A helical surface that mixes greasy side chains with charged ones poses an awkward chemical problem: a binder must shield the hydrocarbon from water without burying an unpaired charge. Here a helical minibinder faced such a site on the protein with UniProt accession Q8WWC4. All structures and binding effects came from computed models, and none was measured.

The target sequence was: STEEKPQQHQKTKMIVLGFSNPINWVRTRIKAFLIWAYFDKEFSITEFSEGAKQAFAHVSKLLSQCKFDLLEELVAKEVLHALKEKVTSLPDNHKNALAANIDEIVFTSTGDISIYYDEKGRKFVNILMCFWYLTSANIPSETLRGASVFQVKLGNQNVETKQLLSASYEFQREFTQGVKPDWTIARIEHSKLLE

The starting binder, and first running best, was: TEEWAWKGFEYYKQGELDKALEIMKELVKKYPDHLEALALMGMLYLEKGDPRKAIEVLETAISMAPEHVEIYKFLGETLQELGKHEEAEKYRQKAERLRNE

Computed backbone of the complex, before any changes:
Amino acid sequence: STEEKPQQHQKTKMIVLGFSNPINWVRTRIKAFLIWAYFDKEFSITEFSEGAKQAFAHVSKLLSQCKFDLLEELVAKEVLHALKEKVTSLPDNHKNALAANIDEIVFTSTGDISIYYDEKGRKFVNILMCFWYLTSANIPSETLRGASVFQVKLGNQNVETKQLLSASYEFQREFTQGVKPDWTIARIEHSKLLE
Amino acid sequence: TEEWAWKGFEYYKQGELDKALEIMKELVKKYPDHLEALALMGMLYLEKGDPRKAIEVLETAISMAPEHVEIYKFLGETLQELGKHEEAEKYRQKAERLRNE
Repeated sequence: STEEKPQQHQKTKMIVLGFSNPINWVRTRIKAFLIWAYFDKEFSITEFSEGAKQAFAHVSKLLSQCKFDLLEELVAKEVLHALKEKVTSLPDNHKNALAANIDEIVFTSTGDISIYYDEKGRKFVNILMCFWYLTSANIPSETLRGASVFQVKLGNQNVETKQLLSASYEFQREFTQGVKPDWTIARIEHSKLLE
Repeated sequence: TEEWAWKGFEYYKQGELDKALEIMKELVKKYPDHLEALALMGMLYLEKGDPRKAIEVLETAISMAPEHVEIYKFLGETLQELGKHEEAEKYRQKAERLRNE
């Protein structure tokens, strides 16, 4: 047979998803450099990305546990309000799949970076972060149409089936002089789980 | 100089890469040691699809300020994306040594 094994097909899909678009990478570096040069000399896209990864793991876990009170200082109020009903109505296995363990986030990519002033001259930066993570949650393949399933080798001979899921979190910070330097999550998307 | 840099940034936001580059070139002409303009020029050449000019400009920046870690990091990243892994590793190692000094 010339048919691909499921594992080989999914490994090929994983490799493709793991590569950044070269043009997008350049644009991301230009915008990160501009933030550093003109907004905040202490800004580092590398340090931001590590912090965003930690925030994703933390926030996604709290979402899966429906601990919305603990999210009020991290997530914009209107975003959190819109998410409460959607998350609460999910089946338990879908809720569990929202949570990303830090050690199982296999790929992080920086998407669009927006640098702008509003009508009042306030300086804003929005950074879209995309995360791909593995989960052991038992979600039917038809629910995750288009998602990848991987078998992860544990030790020499153990195989565990995991699903690769993705999420996009948009972070926003006001860089206006005198404003507390906090990042707030202004948009949350978990592909196939929160639609 | 900050006004010129901001004008270059606004052109970049509008997708006017050639105009942004021209402003950076004028800034470097007046201030040859303006490392931020050189670095931005390199990045703009990459977005325009001219990686050889990008590398040339970034190497110029290194020759003028051989202690600036961020320029070595970007040059290493640029070479890695171009598939020149041994050259990229050389610059990444240089950046690491400088960060630890």

The predicted outcome of the binder mutations L35V/E70F/F74L was no real change in binding. The starting design had no reliable placement on the target. Shrinking hydrophobic side chains in its helices 3 and 5 while trading an acid for an aromatic ring did not supply one, so the start was retained.

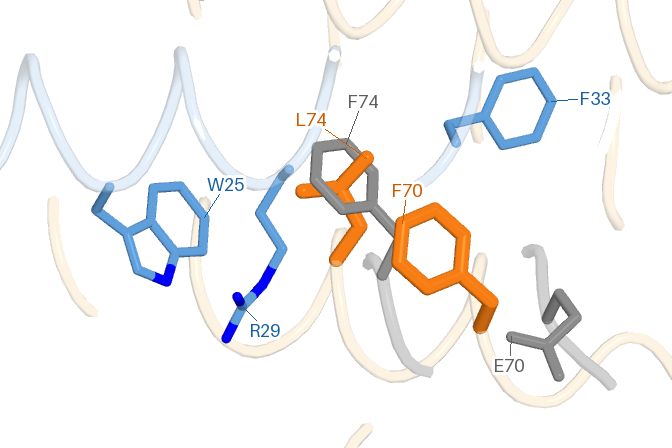
F74L and E70F are shown with target Trp25, Arg29 and Phe33, with old side chains gray, new ones orange and target residues blue. Each close-up shows one of several predicted models, with close polar atoms joined by dashes; the discussion ignores those that don't recur across predictions.

For modelled binding, L35V/E70L/T78L was inconsequential. Leucines replaced a charged and a polar residue on binder helix 5, but this greasier mutant still found no convincing way to dock and was set aside.

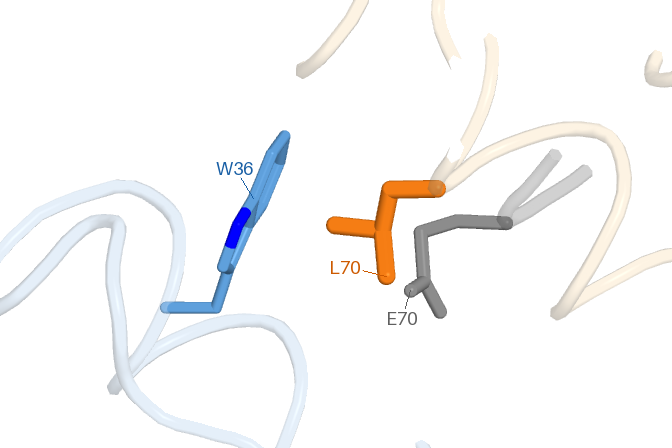
E70L is shown with target Trp36.

H68Y/T78M rendered the binder no more or less sticky in the prediction. A larger ring in a loop and a flexible methionine in helix 5 left its position just as uncertain, and the start remained the running best.

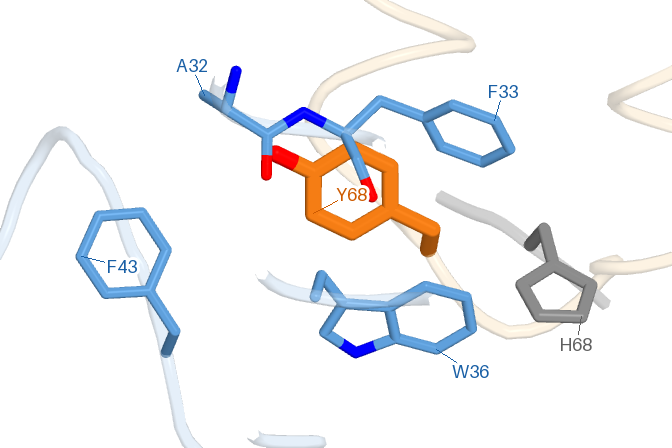
H68Y is shown with target Ala32, Phe33, Trp36 and Phe43, with the old binder laid onto the new pose.

The A5S/A39V mutant was predicted to bind far more strongly than the running best, and replaced it. A defined interface now appeared. In binder helix 1, Ser5 lay against target Tyr38 and made a backbone hydrogen bond with it. In helix 3, Val39 met target Phe33, offering branched hydrocarbon to an aromatic ring. This comparison alone could not divide the credit.

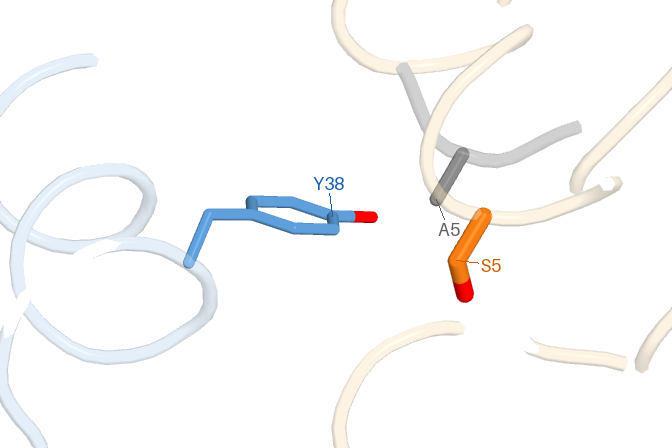
A5S is shown with target Tyr38.

The outcome of the reversion V39A was a large loss of predicted binding. Binder Ala39 still reached target Phe33, but binder Leu46 and His68 left target Trp25 and Trp36, despite new contacts elsewhere with target Phe39. Ser5 was therefore insufficient by itself. Valine was kept, its extra methyl groups probably helping to seat the whole interface.

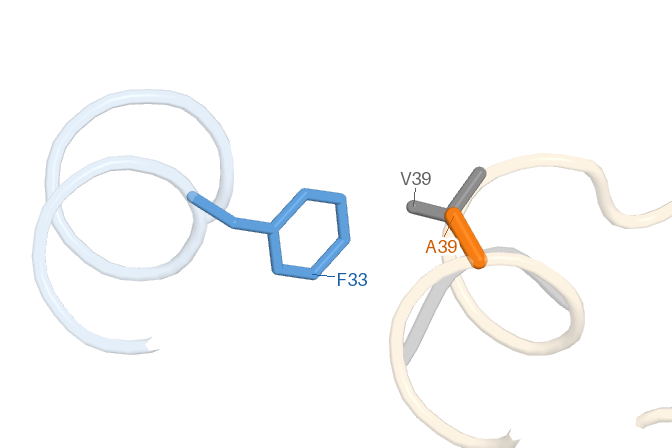
V39A is shown with target Phe33.

For computed binding, M43L was very harmful and was dropped. Leucine in binder helix 3 touched target Arg29, Ile30 and Phe33, as methionine had. Nearby, however, binder Leu40 lost target Leu34, and binder Leu46 lost target Trp25 and Val26. In this setting, the shorter, branched side chain may have changed how the helix rested.

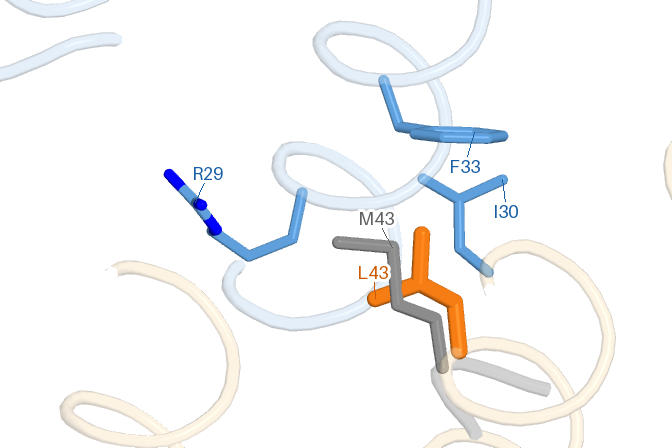
M43L is shown with target Arg29, Ile30 and Phe33.

S5N/F9L/E77I made the binder far less sticky in the model and was discarded. Previously, binder Ser5 had engaged target Tyr38, binder Phe9 had covered target Leu34 and Tyr38, and binder Glu77 had touched target Trp25 and formed a salt bridge with target Arg29. Afterward, the binder could not be placed reliably. Losing the small hydroxyl side chain, the ring or the charge could each have contributed.

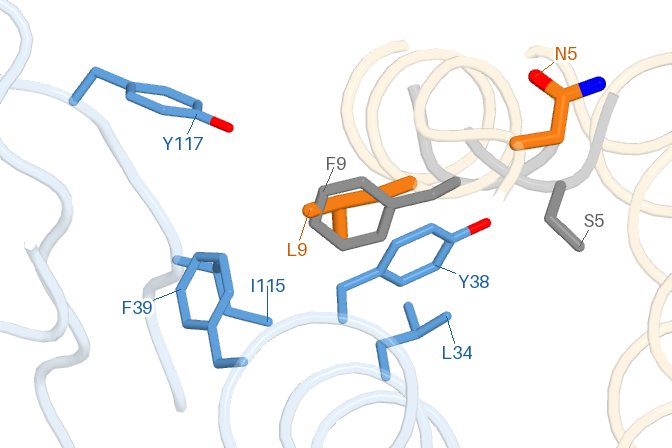
F9L and S5N are shown with target Leu34, Tyr38, Phe39, Ile115 and Tyr117.

The G8A/M43L/T78M mutant was expected to bind less strongly than the running best, which remained A5S/A39V. Binder Ala8, like the glycine, made no consistent target contact. Binder Leu43 kept methionine's partners, and Met78 only grazed target Trp25, as threonine had. Binder Leu40 and Leu46 again parted from target Leu34 and Trp25, suggesting the same disturbance seen with M43L alone.

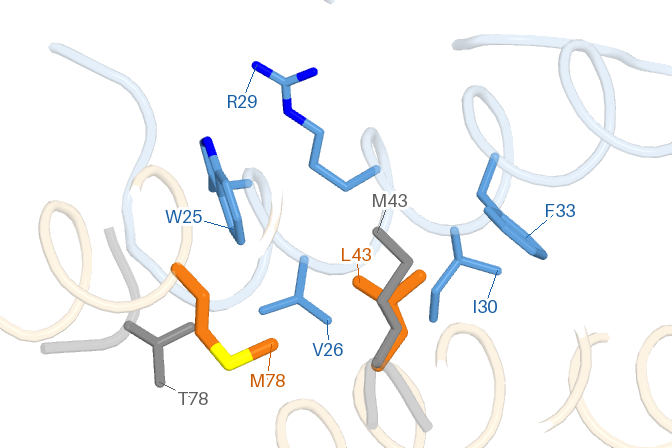
M43L and T78M are shown with target Trp25, Val26, Arg29, Ile30 and Phe33.

The outcome of G8A/M43L/L44F was a slight gain in predicted binding, and all three mutations were carried forward. The binder shifted, bringing its Leu43 against target Arg27 and Ile30 and breaking the hydrogen bonds from its Glu70 to target Ser44 and Thr46. Binder Leu44 had brushed target Ile30, whereas neither Phe44 nor Ala8 touched the target consistently, so the contacts did not explain the gain. Altered packing within the binder may have accommodated Leu43.

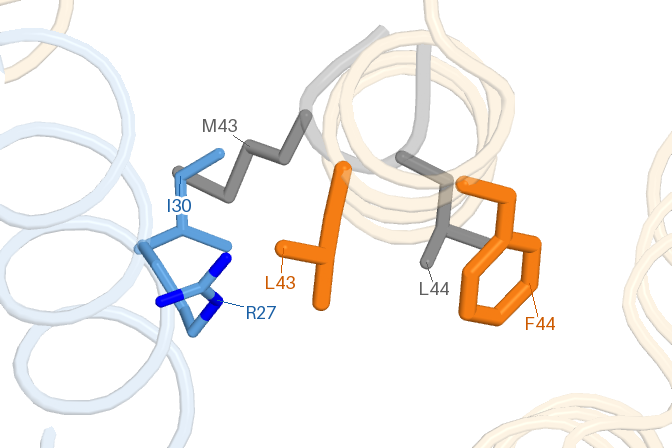
M43L and L44F are shown with target Arg27 and Ile30, with the old binder superimposed on the new pose.

For predicted binding, E70F/F74L/T78M was harmful and was not adopted. As the binder moved, its Phe70 reached target Arg29 and Phe33, while position 78 stayed beside target Val26. Binder Phe74 had spanned target Arg29, Ile30 and Phe33, but the leucine met Val26 and Ile30. Binder Glu77 also lost its salt bridge to target Arg29, a plausible part of the cost.

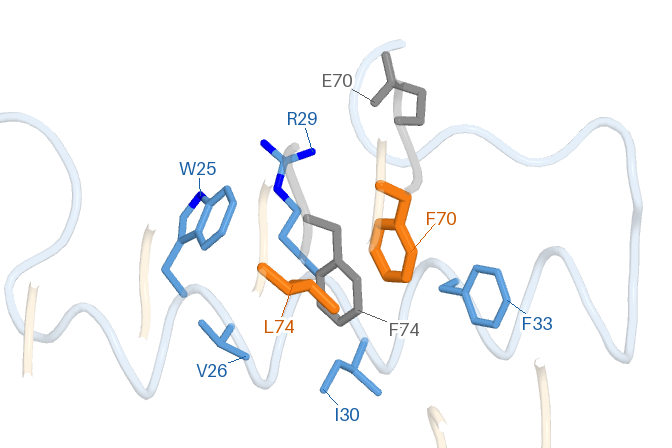
F74L and E70F are shown with target Trp25, Val26, Arg29, Ile30 and Phe33, with the old binder overlaid on the new pose.

E70F alone rendered the binder slightly stickier in the prediction and gave a new running best. Binder Glu70 had lacked a steady partner, whereas phenylalanine settled against target Phe33 and Trp36, and binder Leu43 regained target Phe33. A ring probably suited this aromatic patch better than a carboxylate. The preceding loss thus pointed to F74L, T78M or their combination with Phe70.

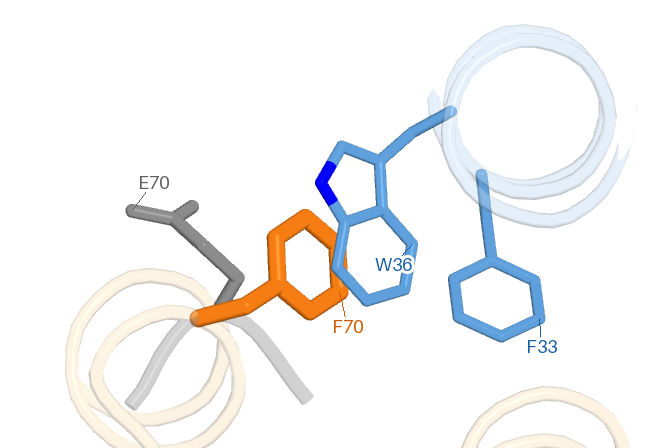
E70F is shown with target Phe33 and Trp36.

The Y11K/F74L/T78M mutant was computed to bind far less strongly than the running best and was rejected. Binder position 11 had no lasting target contact as either residue. Position 74 exchanged target Arg29 for Val26 and Ile30, and position 78 moved from the edge of target Trp25 to Val26. The binder shifted, and its Ser5, Trp6 and Phe9 lost their packing against target Tyr38, Leu34 and Ile30, respectively. New hydrophobic contacts from helix 5 apparently could not repay the disruption at helix 1.

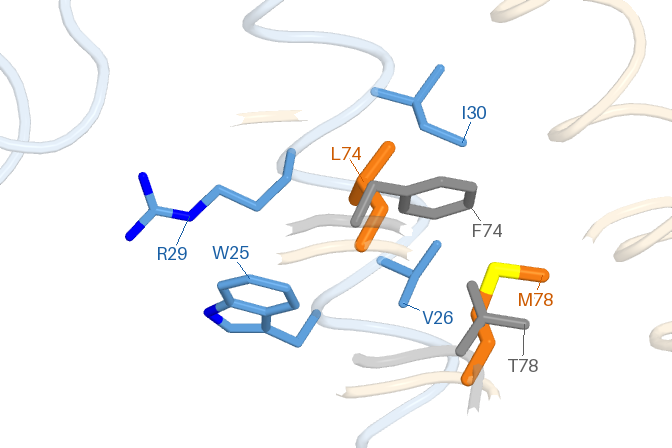
F74L and T78M are shown with target Trp25, Val26, Arg29 and Ile30, with the old binder laid onto the new pose.

The outcome of F74Q was no real change in modelled binding, so Phe74 stayed. Where the binder's ring had rested against target Arg29, glutamine hydrogen-bonded to that residue, as did binder Thr78. Arginine offers both a packing surface and hydrogen-bond donors, which may explain why such different side chains served about equally.

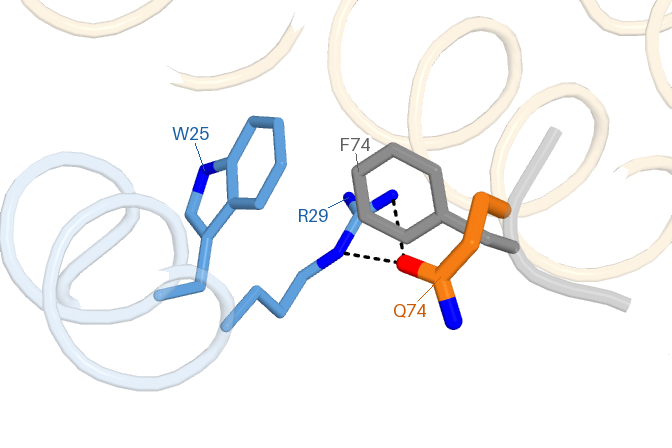
F74Q is shown with target Trp25 and Arg29.

For predicted binding, E2V/F74Q was very harmful and was not kept. Binder Val2 still touched target Tyr38, as glutamate had, but binder Gln74 now only skimmed target Arg29. Binder Trp6 left target Leu34 and Tyr38 and gained Tyr117, while binder Phe9 traded target Ile30 for Ile115. Since F74Q alone had been neutral, E2V was implicated, at least alongside Gln74. Glutamate generally suits the beginning of a helix better than valine, so it may have steadied helix 1.

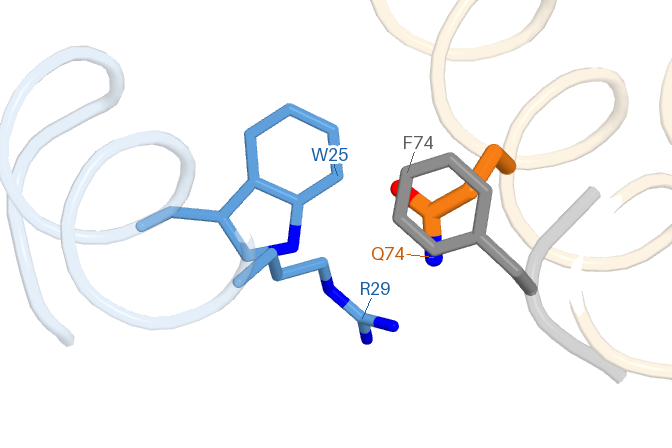
F74Q is shown in the E2V/F74Q mutant with target Trp25 and Arg29.

The best design overall carried A5S/G8A/A39V/M43L/L44F/E70F. It was predicted to bind far better than the start, although confidence in its modelled interface was only moderate.

Its sequence was: TEEWSWKAFEYYKQGELDKALEIMKELVKKYPDHLEALVLMGLFYLEKGDPRKAIEVLETAISMAPEHVFIYKFLGETLQELGKHEEAEKYRQKAERLRNE

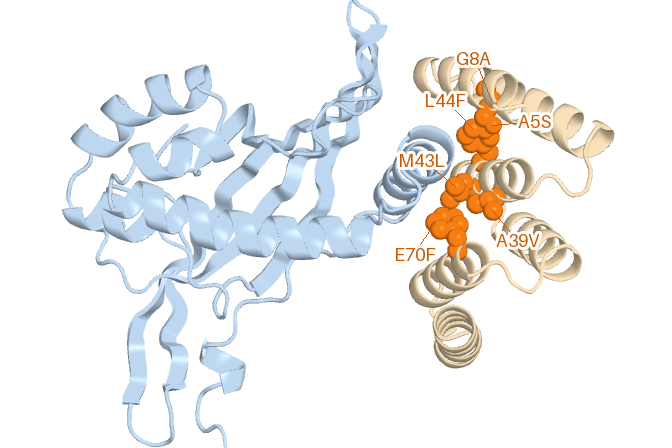
The whole final complex is shown with the target pale blue, the binder pale orange and side chains that differ from the start as orange spheres.

The predictions favored a hydrophobic binder face covering target Ile30, Phe33 and Leu34. The clearest preference was at binder position 39, where branched valine served far better than alanine against target Phe33. Binder Leu40, Leu43 and Phe44 completed that face, although Leu43 was accepted only together with Ala8 and Phe44. An aromatic ring at binder position 70 added a little by reaching target Phe33 and Trp36. On helix 1, the large rings of Trp6 and Phe9 covered target Leu34 and its neighbors, while small Ser5 hydrogen-bonded to target Tyr38, though none of these was tested alone.

Around this center, the favored design paired binder Glu36, Glu47 and Glu77 with target Lys41, Arg27 and Arg29, respectively, and binder position 74 accepted either phenylalanine or glutamine beside Arg29. The predictions argued against shrinking Val39, introducing Leu43 alone, pairing Val2 with Gln74, making S5N/F9L/E77I, or using the combinations containing F74L/T78M. They favored added hydrocarbon where it left helix 1 seated and the target's charges partnered.